A protein surface that mixes oily and charged side chains poses an awkward problem: a binder must cover the nonpolar parts without stranding nearby charges away from water. The target here, a cation efflux protein cytoplasmic domain-containing protein from Bacillota, offers such a surface, built mostly from helices. The binder is a 122-residue nanobody.

Target sequence: MDPIITDDEEVNRLKKMTEEIVTNIDQRFTIHDFRIVKGETHTNLIFDVVVPAELDVPATKLIHRIEKAIKAEDPNYYPVITVDKNYVSTCINETI

Starting nanobody: QVQLVESGGGVVQAGGSLRLSCAASGSVEGFYRGAWYRQAPGNVRRLVAAIGISGIFKNYEDSVRGRFTISRDNAENTVSLQMNSLKPEDTAIYYCNVQSFSPDDDDDEDSWGQGTQVTVSS

Every structure and outcome here is computed, and none is measured in an assay. Residues are numbered sequentially along each chain, not by an antibody scheme.

At the start, the nanobody's CDR2 loop lies against the target's R13 to N24 stretch and hydrogen bonds to target E73. CDR1 rests on target K68, A69 and A72, while CDR3 meets H64, R65 and K68. Each round edits the best design so far, called the reference, and is judged against it.

Versus the starting design, P103E/D106G is predicted to bind better. In CDR3, P103 has no steady contact, whereas E103 makes a backbone hydrogen bond to target K61. Position 106 gives up its backbone hydrogen bond to target H64. Removing proline and adding glycine may let the loop settle differently, but neither edit can be credited alone. Both enter the reference.

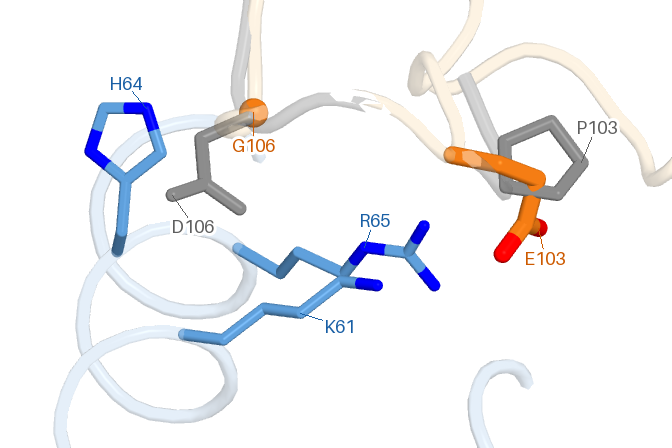
P103E/D106G near target K61, H64 and R65, with old side chains gray, new ones orange and target residues blue. In every panel, a dashed line is a polar contact in that particular model; the discussion ignores those that don't recur across predictions.

The predicted effect of Y32L on binding is strongly negative. In CDR1, Y32 lies against target K68 and A69, and with leucine the model finds no convincing way to dock the nanobody. A flat ring probably covers alanine and the hydrocarbon stem of lysine better than a shorter, branched chain does. Y32 stays.

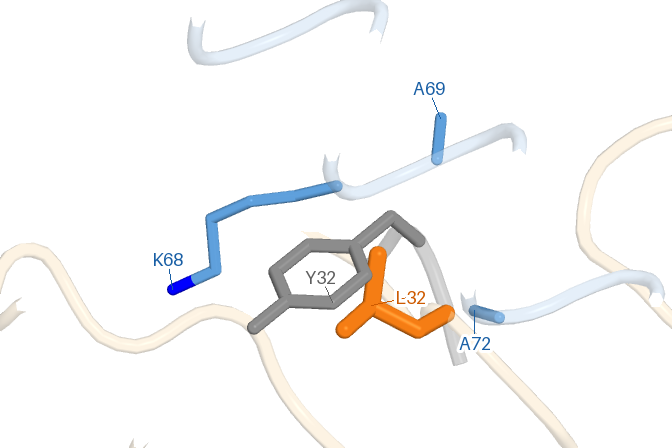
Y32L beside target K68, A69 and A72.

When introduced into this binder, S54R/D108W is expected to impair binding severely. In CDR2, S54 touches target M17 and E20 and hydrogen bonds to E73 through both side chain and backbone. In CDR3, D108 forms a salt bridge with target K68. The variant puts bulk in place of both small polar residues and has no reliable modelled pose. This round cannot divide the blame, and both edits are dropped.

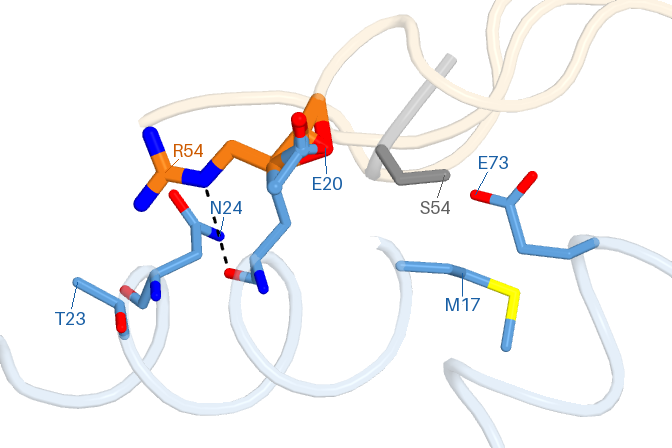
S54R amid target M17, E20, T23, N24 and E73.

After Y32W/G52T, the binder is predicted to bind far more loosely, and its placement becomes uncertain. Tryptophan enlarges the ring that sits on target K68 and A69, while threonine adds a branched side chain where CDR2's G52 just grazes target A72 and E73. Either could crowd the interface, so neither is kept.

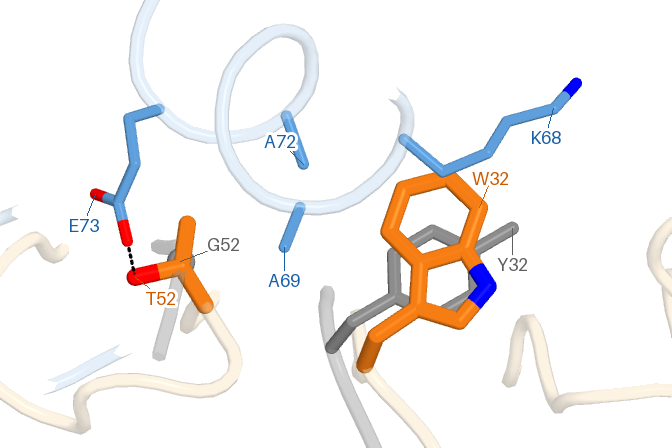
Y32W/G52T with target K68, A69, A72 and E73.

Predicted binding to the target after F101N: sharply reduced. F101 in CDR3 leans on target R65, and aromatic rings generally pair well with arginine's flat, charged end and its carbon stem. Small, polar asparagine offers little comparable surface, which may be why no dependable complex emerges. The reference keeps F101.

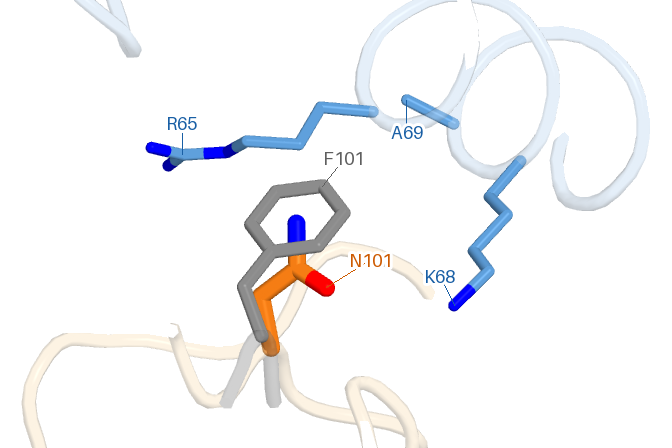
F101N near target R65, K68 and A69.

Taken on its own, G30I appears to favor binding in the model. Glycine at this CDR1 position makes no lasting contact, but isoleucine reaches target N24. The binder's framework residue N74 also gains a hydrogen bond to N24, and F101 now touches target I25. The added side chain seems to fill unused space and help seat other parts of the binder. G30I is carried forward.

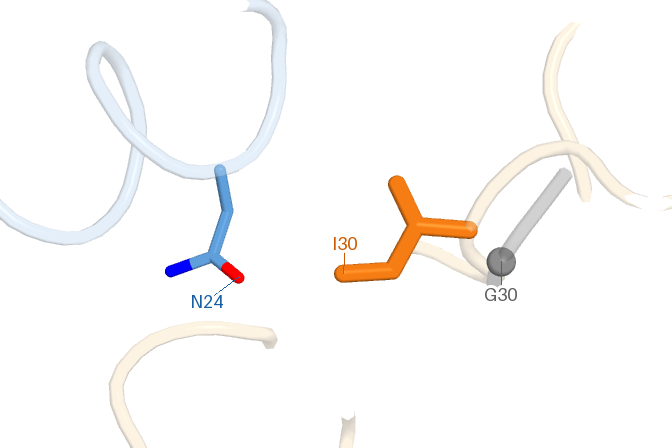
G30I next to target N24.

Versus the reference, F101L is predicted to bind much worse. The phenylalanine now spans target I25 and R65, and replacing it leaves no trustworthy pose. Leucine keeps the nonpolar character yet fares badly, as asparagine does, suggesting that the ring's size and flatness matter. The edit is set aside.

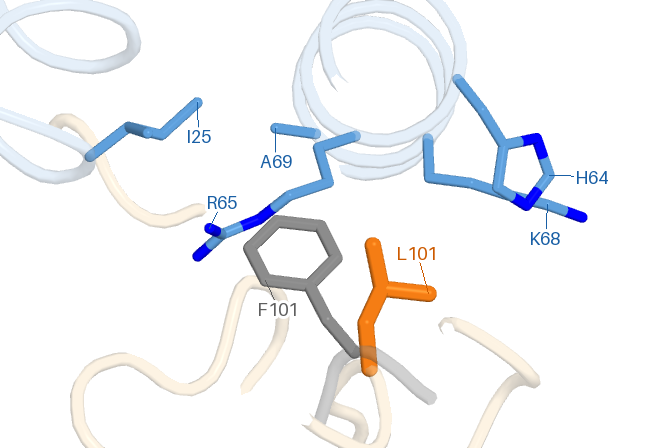
F101L with target I25, H64, R65, K68 and A69.

The computed effect of I53L on binding is positive. Both residues at this CDR2 position nestle against target I21 and N24 and make a backbone hydrogen bond to E73, while the binder's S54 loses contact with target E20. These contacts do not explain the gain, though moving the branch point one carbon outward may ease the fit. L53 joins the reference.

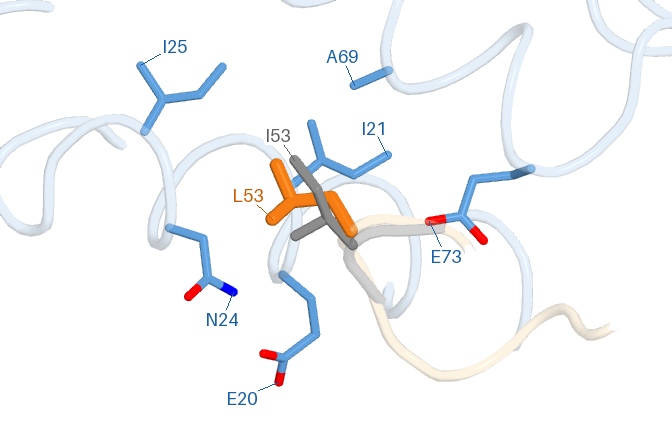
I53L among target E20, I21, N24, I25, A69 and E73.

When introduced into this binder, D104H has essentially no predicted effect on binding. Neither residue at this CDR3 position engages the target consistently, which may be why the lost charge matters little. The binder's G106 gains a backbone hydrogen bond to target K68 without evident benefit. The reference is unchanged.

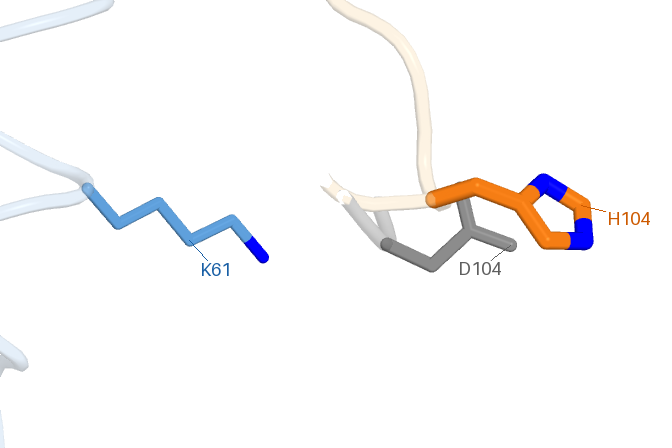
D104H in the vicinity of target K61.

After F57I/D108E, the binder is expected to bind more loosely. F57 in CDR2 covers target R13, L14, M17, E73 and Y77, and isoleucine no longer reaches R13 or L14. Glutamate at 108 keeps the negative charge but loses the salt bridge, only brushing target K68. Either loss could contribute, and the pair is discarded.

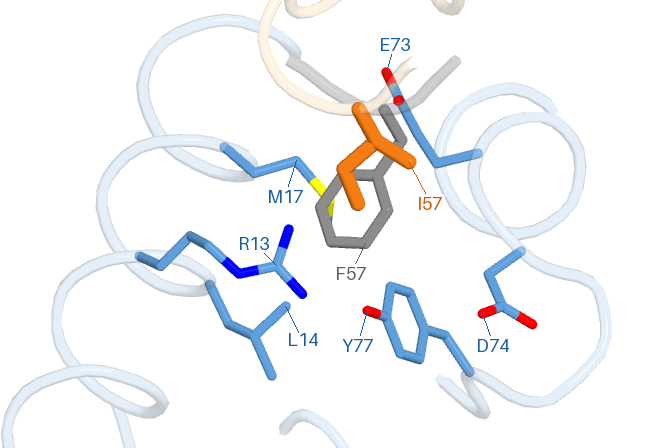
F57I facing target R13, L14, M17, E73, D74 and Y77.

Modelled binding to the target after G52A: greatly reduced. Glycine skims target E73, whereas alanine presses on A72 and E73. Meanwhile binder R33 loses target A72, I56 loses K16, and F57 loses L14. One methyl group seems to wedge the surfaces apart, which would also fit the poor result of the threonine-containing pair. Glycine is retained.

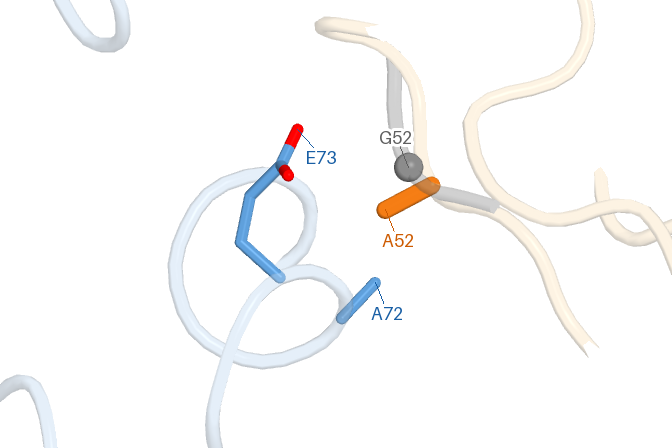
G52A against target A72 and E73.

Taken on its own, F57D is predicted to disfavor binding. Aspartate gains a salt bridge with target R13 and a hydrogen bond to Y77, but abandons the ring's broad packing and puts negative charge near target E73. Binder L53 and S54 pick up contacts with target A69 and I21, respectively. The new interactions apparently cannot repay the lost nonpolar cover and the repulsion, so F57 remains.

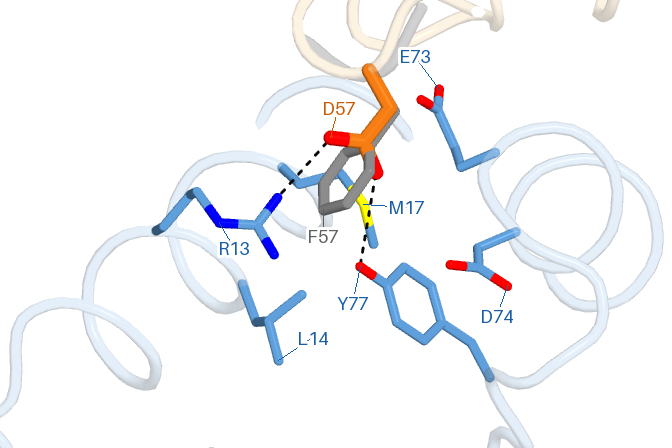
F57D with target R13, L14, M17, E73, D74 and Y77.

Versus the reference, S54K/G55N is predicted to bind far worse, with no well-defined docking. Lysine removes the serine hydroxyl that bonds to target E73, and asparagine replaces a CDR2 glycine lying just at E73's edge. A positive charge might look attractive beside glutamate, but this tight spot may lack room for it. The two edits are not tested apart, and neither is adopted.

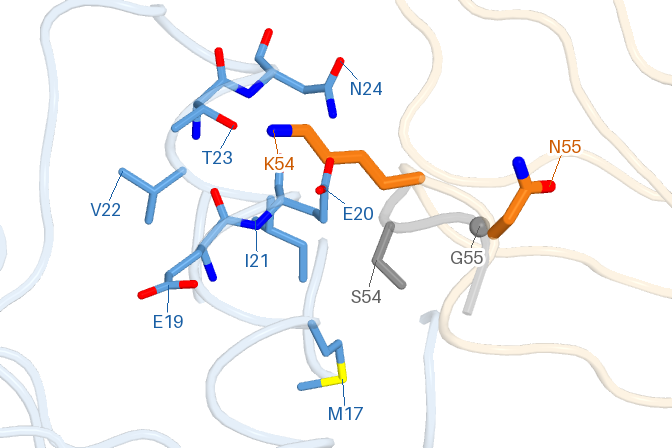
S54K/G55N laid onto the earlier design's pose, with target M17 and E19 through N24.

The predicted effect of D108W on binding is strongly negative. Tryptophan cannot replace aspartate's salt bridge to target K68, and the pose becomes unreliable. Together with the glutamate-containing pair, this suggests a need for a short acidic side chain. D108W could also account for the earlier S54R/D108W result, leaving the role of S54R unresolved. D108 stays.

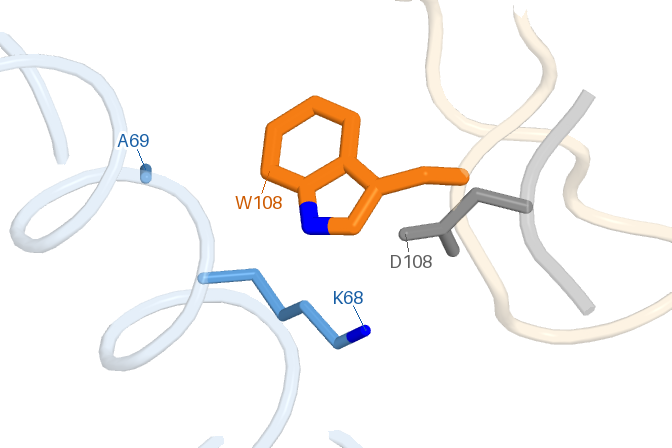
D108W beside target K68 and A69.

When introduced into this binder, R33W/F57H markedly impairs computed binding. Tryptophan at 33 in CDR1 touches target A72 just as arginine does, but histidine at 57 keeps only target E73. Binder E29 loses a salt bridge with target R65, although L53 gains contact with A69. The shrunken footprint at 57 fits the other replacements there, but R33W may share the blame. Both are left behind.

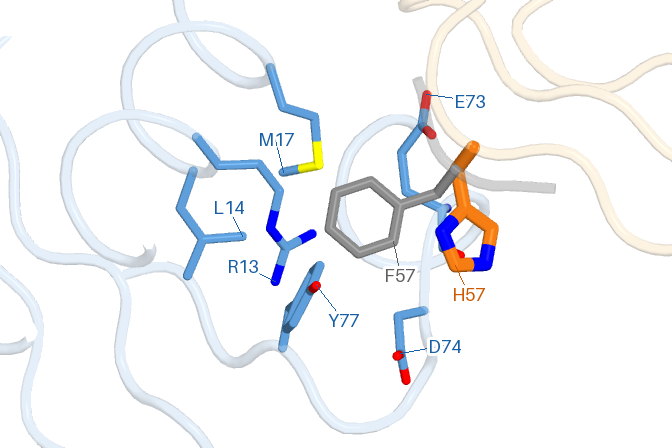
F57H near target R13, L14, M17, E73, D74 and Y77.

After I56Q, the binder is predicted to bind much more loosely. I56 in CDR2 lies across target R13, K16 and M17. Glutamine keeps M17 and adds a hydrogen bond to E20, but loses the other two. Covering the carbon stems of charged residues appears to be worth more here than that polar contact, and I56 is kept.

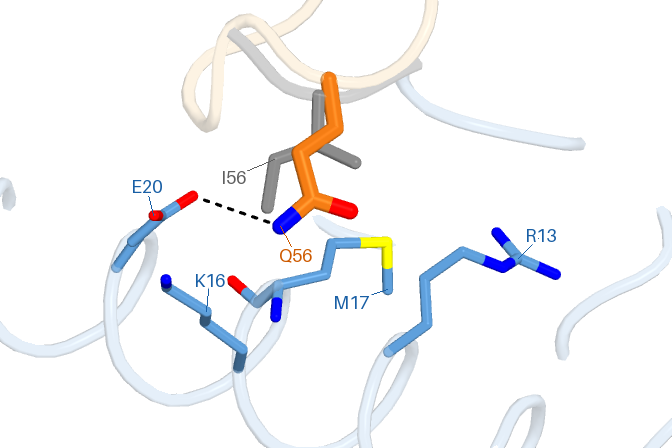
I56Q with target R13, K16, M17 and E20.

The best design overall carries G30I/I53L/P103E/D106G. It is predicted to bind far better than the start, and its interface is modelled with confidence.

Final nanobody: QVQLVESGGGVVQAGGSLRLSCAASGSVEIFYRGAWYRQAPGNVRRLVAAIGLSGIFKNYEDSVRGRFTISRDNAENTVSLQMNSLKPEDTAIYYCNVQSFSEDDGDDEDSWGQGTQVTVSS

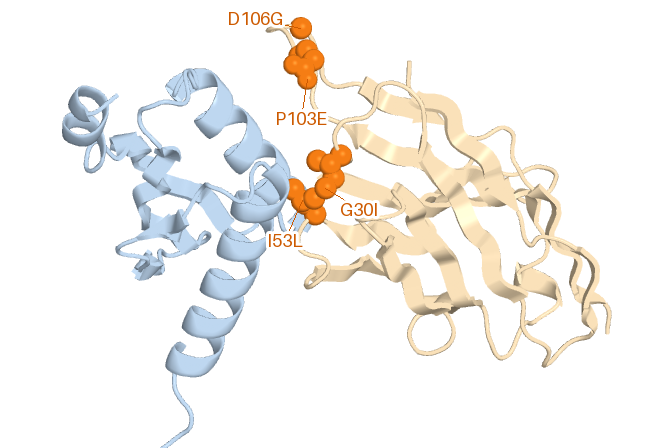
The whole final complex, with the target pale blue, the binder pale orange and side chains that differ from the start as orange spheres.

For this target, the predictions favor shaped nonpolar packing supported by a few precise polar contacts. The binder's F57 and I56 cover the patch around target R13 and M17, while L53 meets I21 and N24, and I30 adds to the cover of N24. Rings are preferred in two more places: Y32 over target K68, A69 and A72, and F101 over I25 and R65. On the polar side, the favored design keeps S54 bonded to target E73, D108 paired with K68 and E29 with R65, and it has backbone bonds from S102 and E103 to target R65 and K61. Binder position 104 tolerates histidine.

The predictions argue against adding even a methyl at binder G52, shrinking the rings at 32, 57 or 101, replacing the short acid at 108, or trading nonpolar cover at 56 or 57 for a new polar bond. Long, basic residues at 54 also look unpromising, though that evidence comes only from paired edits.